# Substitutions at the interface of an antibody and a Pseudomonas CSD protein

The target was a CSD domain-containing protein from Pseudomonas.

Target sequence: MAEQSGKVKSMNTDLHFGWIEFEPESEEEDDQLQFELIANSGIAVGSEVTFTKVLDPNKSGKFKATAVRLCLKS

Starting antibody Fv, numbered sequentially along each chain: VH: QVQLVQSGAEVKKPGASVKVSCKASGYTSTGYFINWVRQAPGQGLEWMGDINFQSGYAQYDKKFQGRVTMTRDTSISTAYMELSRLRSDDTAVYYCARSDYDRDGYSFFDVWGQGTTVTVSS VL: DIQMTQSPSFLSASVGDRVTITCRASQGIVSRLAWYQQKPEKAPKRLIYAADNLDSGVPSRFSGSGSGTEFTLTISSLQPEDFATYYCQQRRRGRITFGQGTKLEIK

A model of the two together, with the target as the first chain:
């Protein structure tokens, strides 16, 4: 899957997840993706990130973000 | 149970600034957004921006970018909105409103403050 | 920005009437829409979230439906306490916008 970019909107540190807001290609697709928070990643609310969108195995028909990494380019 | 209590009414002159506070009570965590929404007399609701209460990261609507600052103090569970270079058309009721981000991300306001009337007159 | 257009802007109705208010988004918002009720000199109160979920404590005569670009709020049998202004609200693409409001008056 091609990498996409977005911004970290929120993080729940107690439950170790966050939400990414991104620009989907389709109006039928939600612009919010959940991701797993990894300790010491340097990711914070407001971070620009790249990620891979995958089907969420726990939520039929829903997507989540994986391979979330800080976007180091201006 | 959860309440947002705002500071009292303000009367200001054009060119001045106003800072409105919004104190959360009955709340057990900092994992929410405080949104600021205003309503001019006889008009609809206008979103001004939000602040992630846990991180302090704020976003502003483009209409207010450059004139609004949103901050918070986690030690007293209080958020602030400051609007500078006031004009007469900034006369409005200013609301704070909470949105929770745990289930489907942030988007909806479940608790509203009582509103703060700001009057800007020459 | 995504524009939200409510119709009608004003509605006059009698107690017991079925009332429908619509909200149209200029772009698809999936189901990220809420409905609020506001009475004079009071803060808004959430009725419906995520297009069709009734908030706790809201009477069952209120219901929401729709997805994508067209959404409705229905009051199945209007009560005297339902005379208020109603707003839809969306959040997509980093912004929150409200419809212009629908003022519901007693006939």
């Amino acid at each position: 899957m091609a990498e996409q970019s977005g911004k970290v909107k929120s993080m729940n540190t107690d439950l170790h997840f966050g939400w990414i807001e991104f620009e989907p290609e389709s109006e039928e697709e939600d612009d919010q993706l959940q991701f797993e928070l990894i300790a010491n990643s340097g990711i914070a609310v407001g971070s620009e990130v790249t990620f891979t969108k995958v089907l969420d195995p726990n939520k039929s028909g829903k997507f989540k973000a994986t391979a979330v990494r800080l976007c180091l380019k201006s | 149970q959860v309440q947002l209590v705002q500071s009292g009414a303000e009367v200001k002159k054009p060119g001045a600034s106003v800072k409105v506070s919004c104190k959360a009570s009955g709340y057990t965590s900092t994992g929410y957004f405080i949104n600021w929404v205003r309503q001019a007399p006889g008009q609809g609701l206008e979103w001004m921006g939000d602040i992630n209460f846990q991180s302090g990261y704020a976003q502003y609507d483009k209409k207010f970018q450059g004139r609004v600052t949103m901050t918070r103090d986690t030690s007293i569970s209080t958020a602030y909105m400051e609007l500078s270079r006031l004009r007469s058309d900034d006369t409005a009721v200013y609301y704070c409103a909470r949105s929770d981000y745990d289930r489907d991300g942030y988007s909806f306001f479940d608790v509203w403050g009582q509103g703060t009337t700001v009057t800007v007159s020459s | 920005d995504i524009q939200m257009t409510q119709s009608p802007s004003f509605l006059s109705a009698s107690v017991g009437d079925r009332v429908t208010i619509t909200c149209r988004a200029s772009q698809g918002i999936v189901s990220r829409l809420a409905w609020y009720q506001q009475k004079p000199e009071k803060a808004p109160k959430r009725l419906i979230y995520a297009a069709d979920n009734l908030d706790s404590g809201v009477p069952s005569r209120f219901s929401g439906s729709g997805s994508g670009t067209e959404f409705t709020l229905t009051i199945s049998s209007l009560q005297p306490e339902d005379f208020a202004t109603y707003y839809c609200q969306q959040r997509r693409r980093g912004r929150i916008t409200f419809g212009q409001g629908t003022k519901l008056e007693i006939k």

None of these binders was made or tested, and all structures and binding effects are computed predictions.

## CDR-H1 and the light-chain loops

The first step changed heavy Phe33 to Gly, light Gly28 to Arg and light Arg91 to Asp. Against the starting design, the variant won on predicted affinity and became the baseline. In CDR-H1, heavy position 33 lost its packing on target Lys9 and Ser10. In CDR-L1, light Arg28 traded a backbone hydrogen bond to target Glu27 for packing and a salt bridge with target Glu28. In CDR-L3, light Asp91 made no lasting contact, giving up a salt bridge to target Glu21 but removing a positive charge beside target Lys9. That relief may have helped, though no substitution was isolated.

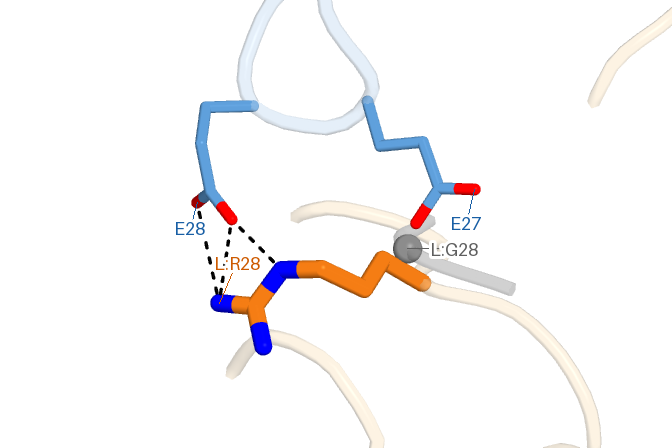
Light Gly28 to Arg beside target Glu27 and Glu28, with the old residue gray, the new one orange and the target's residues blue. Each close-up shows one of several predicted models, with close polar atoms joined by dashes; the description keeps to bonds found in a majority of the models.

Next came heavy Gly33 to Tyr and light Arg28 to Gly. Versus the baseline, the pair was predicted to bind better, and both were kept. Heavy Tyr33 lay against target Lys9 and hydrogen-bonded to its backbone. Light Gly28 lost the salt bridge but recovered the backbone bond to target Glu27, while light Val30 settled against target Glu28. Either substitution could have supplied the gain.

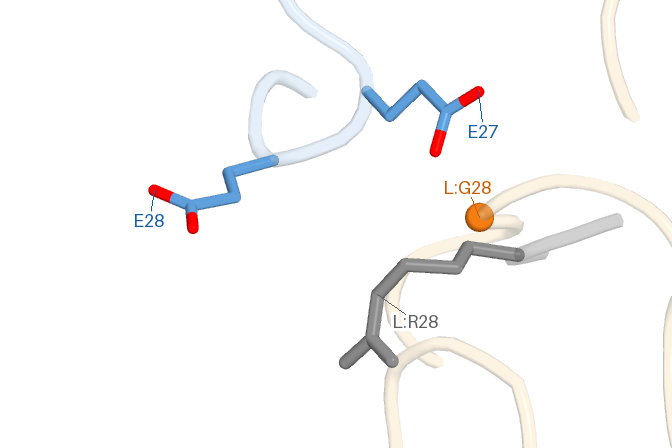
Light Arg28 to Gly, with target Glu27 and Glu28.

## CDR-H3, CDR-H2 and the target's acidic loop

In CDR-H3, a step combined heavy Arg103 to Leu, Gly105 to Pro and Tyr106 to Asp. This binder was a far weaker predicted hit than the baseline. Heavy positions 103 and 106 had little or no target contact before or after. Heavy Pro105 pressed on target Trp19 and Gln32, which glycine had only grazed, and heavy Tyr101 lost its hold on both. The proline may have crowded or reshaped the loop.

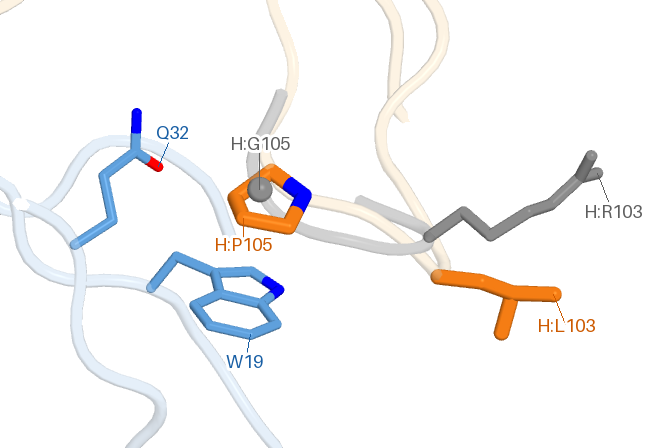
Heavy Gly105 to Pro and Arg103 to Leu, with target Trp19 and Gln32.

In the computational screen, heavy Asn52 to Asp, heavy Ser55 to Ala and light Arg93 to Lys were together predicted to weaken binding. In CDR-H2, heavy Ala55 still rested on target Val45, but Asp52 only brushed it, and heavy Tyr57 came away from target Gly46. Light Lys93 kept the salt bridge to target Glu23 and the backbone bond to target Asp31, yet no longer packed on Glu23. Several small packing losses may have added up.

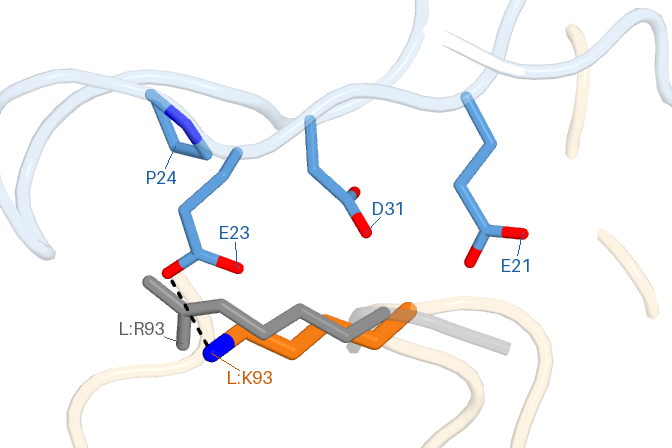
Light Arg93 to Lys, with target Glu21, Glu23, Pro24 and Asp31.

Against the baseline, the variant with heavy Ser55 to Ile and light Val30 to Arg lost heavily on predicted affinity. Light Arg30 extended valine's packing on target Glu28 and Glu29 to Asp30, but formed no salt bridge with this acidic loop. Heavy Ile55 left target Val45, and heavy Tyr57 lost its packing on target Val45 and Gly46. The larger, branched isoleucine may have unseated CDR-H2, although its effect was not separated from the arginine's.

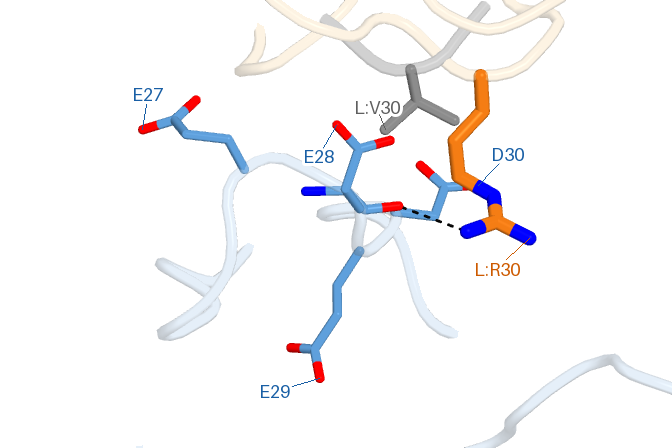
Light Val30 to Arg beside target Glu27, Glu28, Glu29 and Asp30.

Versus the baseline, light Arg32 to Ala alone was predicted to bind far worse. This CDR-L1 arginine had formed salt bridges with target Asp30 and Asp31, and alanine reached neither. Heavy Tyr106 picked up hydrogen bonds to those residues, while heavy Tyr101 lost packing on target Lys9 and Trp19. Neutral hydrogen bonds apparently could not replace the charge pairing.

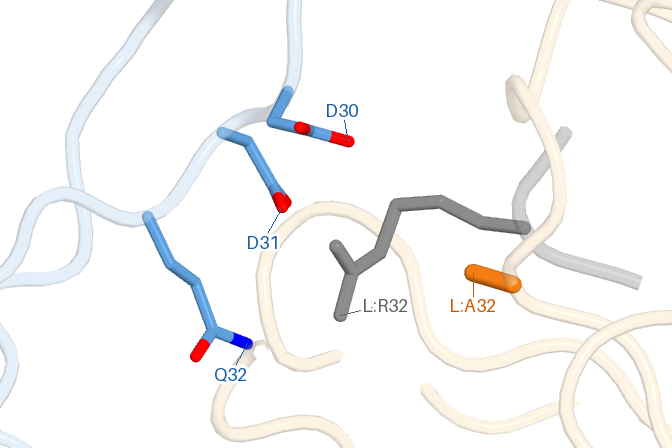
Light Arg32 to Ala, with target Asp30, Asp31 and Gln32.

The binder with heavy Tyr101 to Trp and Asp102 to Tyr, both in CDR-H3, was modelled as a much weaker hit than the baseline. Tyr101 had lain across target Lys9, Ser10, Trp19 and Gln32, hydrogen-bonding to the last. Tryptophan packed only on Ser10 and made a backbone bond to Trp19. Heavy Tyr102 merely leaned on target Asn12, losing aspartate's hydrogen bond there and its contacts with target Phe17 and Trp19. The larger side chains probably fitted these strands poorly.

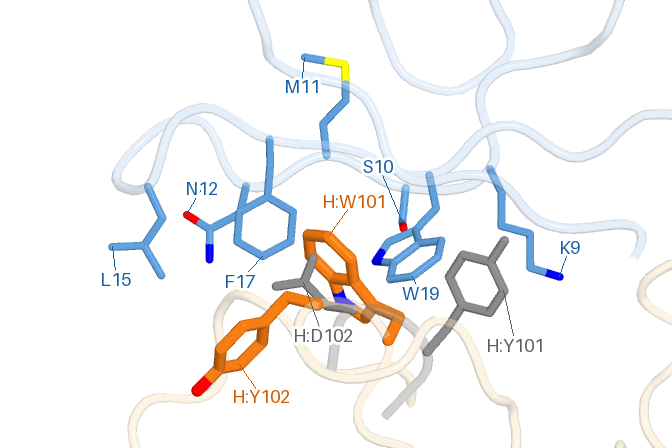
Heavy Tyr101 to Trp and Asp102 to Tyr, with target residues including Lys9, Ser10, Asn12, Phe17 and Trp19.

In the screen, light Arg92 to Tyr in CDR-L3 was predicted to leave binding about unchanged, so arginine stayed. It had hydrogen-bonded to the backbone of target Ser26, Glu27 and Glu29. Tyrosine kept the bonds to Ser26 and Glu29 and packed more broadly along that loop, while heavy Tyr101 lost some packing. A positive charge therefore seemed dispensable here, despite the acidic surroundings.

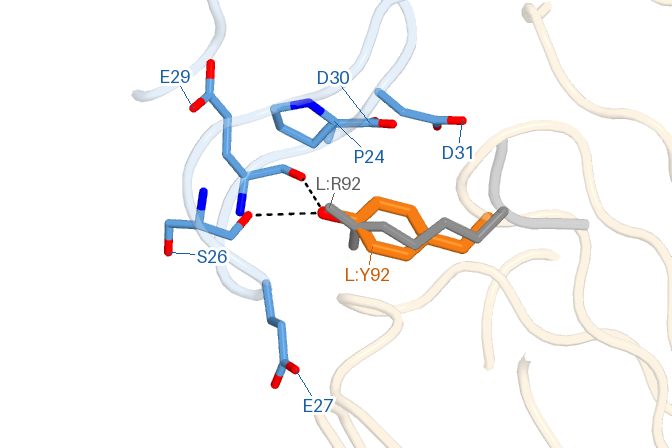
Light Arg92 to Tyr, with target Pro24, Ser26, Glu27, Glu29, Asp30 and Asp31.

Against the baseline, the heavy Gly105 to Ser variant lost on predicted affinity. Like proline earlier, serine packed against target Trp19 and Gln32 while heavy Tyr101 came off Trp19. Heavy Ser107 gained a hydrogen bond to target Lys9, but heavy Tyr33 and Ser55 lost their packing. Even a small side chain here seemed to make its contacts at the expense of others.

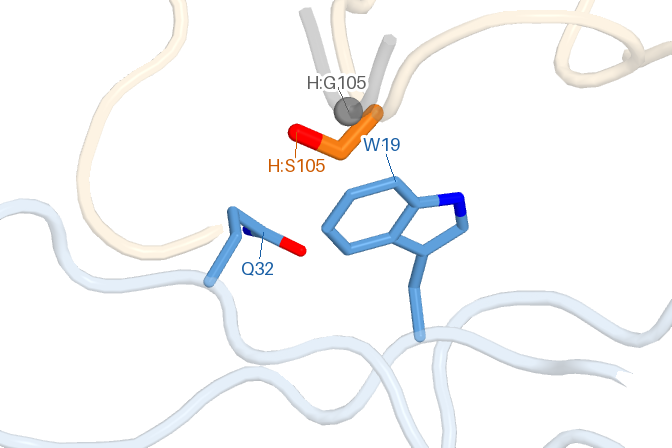
Heavy Gly105 to Ser beside target Trp19 and Gln32.

The next step joined heavy Tyr57 to Arg, light Gly28 to Ser and light Arg32 to Tyr. Versus the baseline, it was predicted to bind far worse. The complex could not be modelled reliably, so the new contacts were unknown. Plausible costs were the loss of light Arg32's charge and the replacement of heavy Tyr57, which had hydrogen-bonded to target Lys7, with an arginine that could repel that lysine.

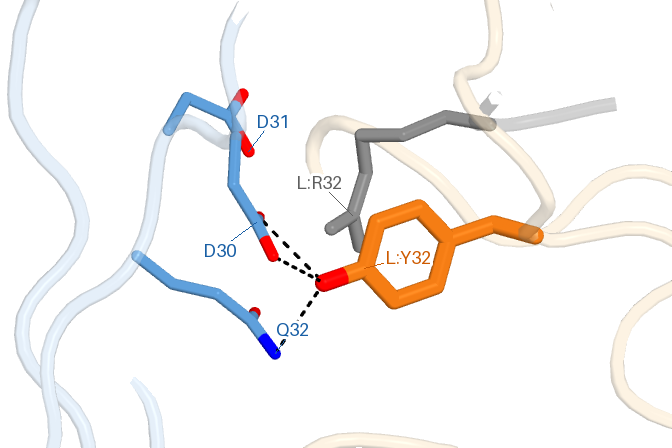
Light Arg32 to Tyr, with target Asp30, Asp31 and Gln32.

The binder with light Arg92 to Ala was a far weaker predicted hit than the baseline. Alanine lost the hydrogen bonds to the target loop's backbone and only skimmed target Asp31, and neighbouring light Arg93 stopped packing on target Glu23. Read alongside the tyrosine result, this suggested that the position needed a long side chain able to donate hydrogen bonds.

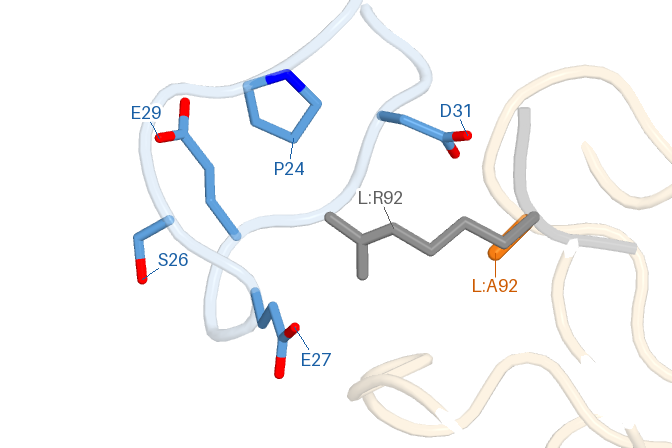
Light Arg92 to Ala, with target Pro24, Ser26, Glu27, Glu29 and Asp31.

In the screen, light Arg32 to His was predicted to weaken binding greatly. Histidine touched and hydrogen-bonded to target Asp30, but the salt bridges to Asp30 and Asp31 were gone. Being shorter than arginine and mostly neutral, it probably lacked the reach and charge to hold both aspartates.

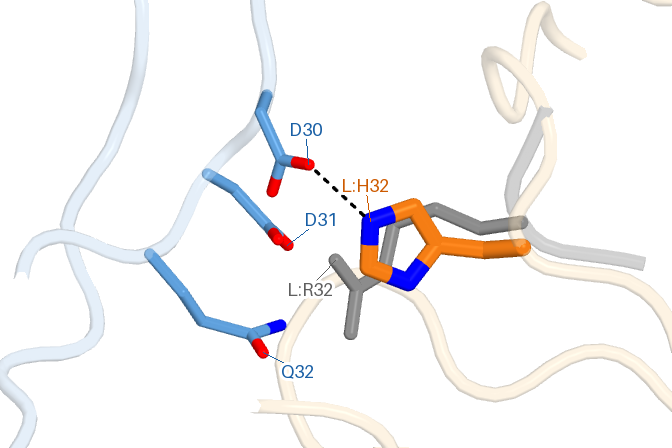
Light Arg32 to His beside target Asp30, Asp31 and Gln32.

Versus the baseline, heavy Ser55 to Asn with heavy Gly105 to Tyr was predicted to bind much worse. No trustworthy binding arrangement emerged, so contacts could not explain the result. Since even serine had been unfavorable at heavy position 105, a tyrosine ring may have had no room beside target Trp19 and Gln32. The asparagine may also have contributed.

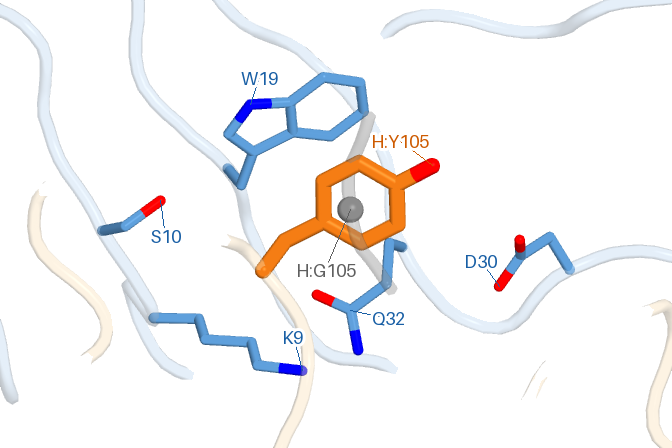
Heavy Gly105 to Tyr, with target Lys9, Ser10, Trp19, Asp30 and Gln32.

## CDR-L3 beside target Glu21 and Glu23

Against the baseline, the variant with heavy Ser55 to Val and light Gly94 to Tyr lost on predicted affinity. Valine stayed against target Val45, and tyrosine kept the backbone hydrogen bond to target Glu21 while adding packing there. The only contact lost was between heavy Asp102 and target Phe17, so the contacts gave little explanation.

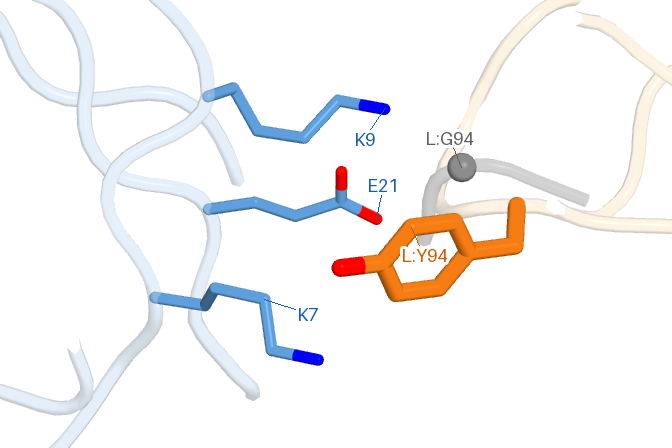
Light Gly94 to Tyr, with target Lys7, Lys9 and Glu21.

The binder with light Arg93 to Leu was a stronger predicted hit and became the new baseline. Leucine gave up the salt bridge with target Glu23 but still packed on it, kept the backbone bond to target Asp31 and added packing there. Light Arg92 lost its bond to target Glu27. Burying charged groups costs them their surrounding water, so a compact nonpolar side chain may have offered more than the salt bridge did.

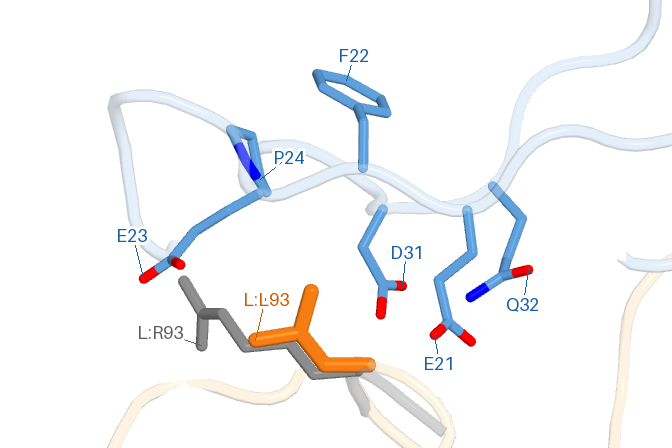
Light Arg93 to Leu, with target residues including Glu23, Pro24 and Asp31.

## CDR-H1 beside target Lys9 and Ser10

In the screen, heavy Tyr33 to Phe was predicted to strengthen binding, and this return to the starting residue was carried forward. Without the hydroxyl, the ring lay on both target Lys9 and Ser10, and heavy Asn52 took over hydrogen bonding to the Lys9 backbone. Heavy Asp102 lost its bond to target Asn12. The hydroxyl was apparently unnecessary when another residue could satisfy that backbone.

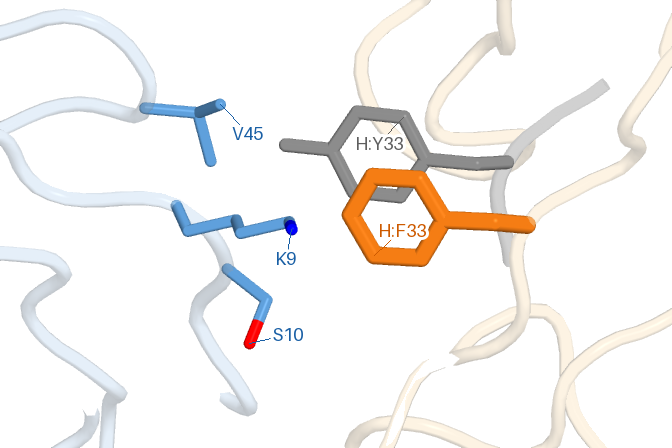
Heavy Tyr33 to Phe, with target Lys9, Ser10 and Val45.

Against that baseline, the heavy Phe33 to His variant roughly tied on predicted affinity, and phenylalanine stayed. Histidine made only glancing contact with target Lys9 and Ser10. However, heavy Gln59 reached target Lys9, heavy Tyr101 gained a backbone bond to target Trp19, and heavy Asp102 regained target Asn12 while leaving Phe17. These shifts may have offset the looser ring packing.

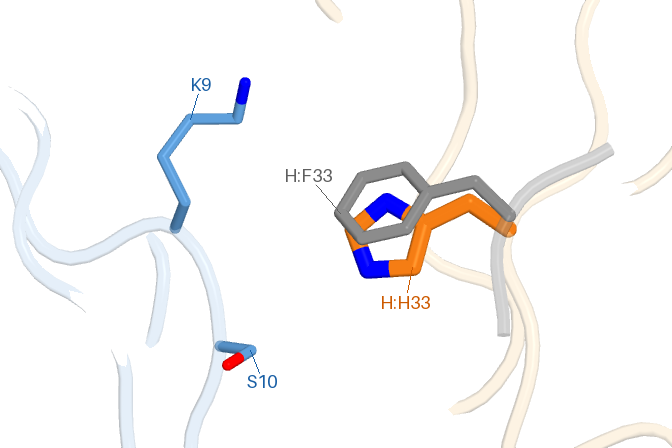
Heavy Phe33 to His beside target Lys9 and Ser10.

## The whole interface

The best design overall was the baseline reached with heavy Tyr33 to Phe. It differed from the start only by light Arg91 to Asp and light Arg93 to Leu, and was predicted to bind far better, with a confidently modelled interface.

Final sequence: VH: QVQLVQSGAEVKKPGASVKVSCKASGYTSTGYFINWVRQAPGQGLEWMGDINFQSGYAQYDKKFQGRVTMTRDTSISTAYMELSRLRSDDTAVYYCARSDYDRDGYSFFDVWGQGTTVTVSS VL: DIQMTQSPSFLSASVGDRVTITCRASQGIVSRLAWYQQKPEKAPKRLIYAADNLDSGVPSRFSGSGSGTEFTLTISSLQPEDFATYYCQQDRLGRITFGQGTKLEIK

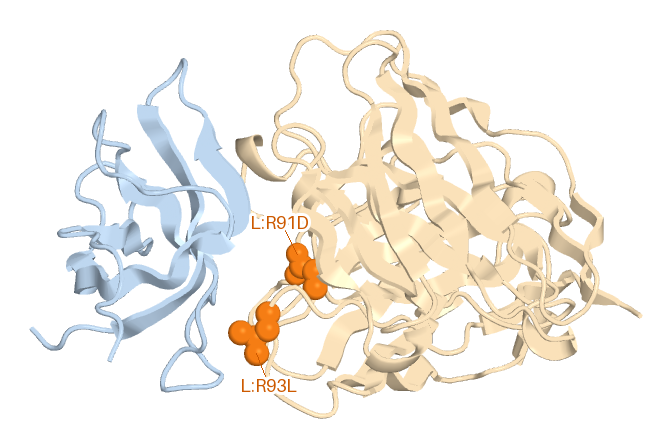
The final complex, with the target pale blue, the binder pale orange and the side chains that differ from the start as orange spheres.

Along the target's acidic loop, the predictions favored precisely placed charge. Light Arg32 paired with target Asp30 and Asp31, and no replacement tried was tolerated. Light position 92 suited a long hydrogen-bond donor, arginine or tyrosine, whereas light position 93 did better with leucine than arginine. Light Gly28 and Gly94 bonded through their backbones, and light Val30 supplied packing. Aspartate at light position 91 avoided a like charge beside target Lys9, though it was never tried alone.

On the target's strands, the predictions favored heavy Tyr101 and Asp102 around target Trp19, glycine at heavy position 105, and phenylalanine or histidine at heavy position 33. Heavy Asn52, Ser55 and Tyr57 held the patch around target Lys7, Lys9 and Val45, although these, like Tyr101 and Asp102, were changed only in combinations. The predictions argued against trimming light positions 32 and 92 to alanine, crowding CDR-H3 with larger side chains, and adding positive charge merely because the target was acidic.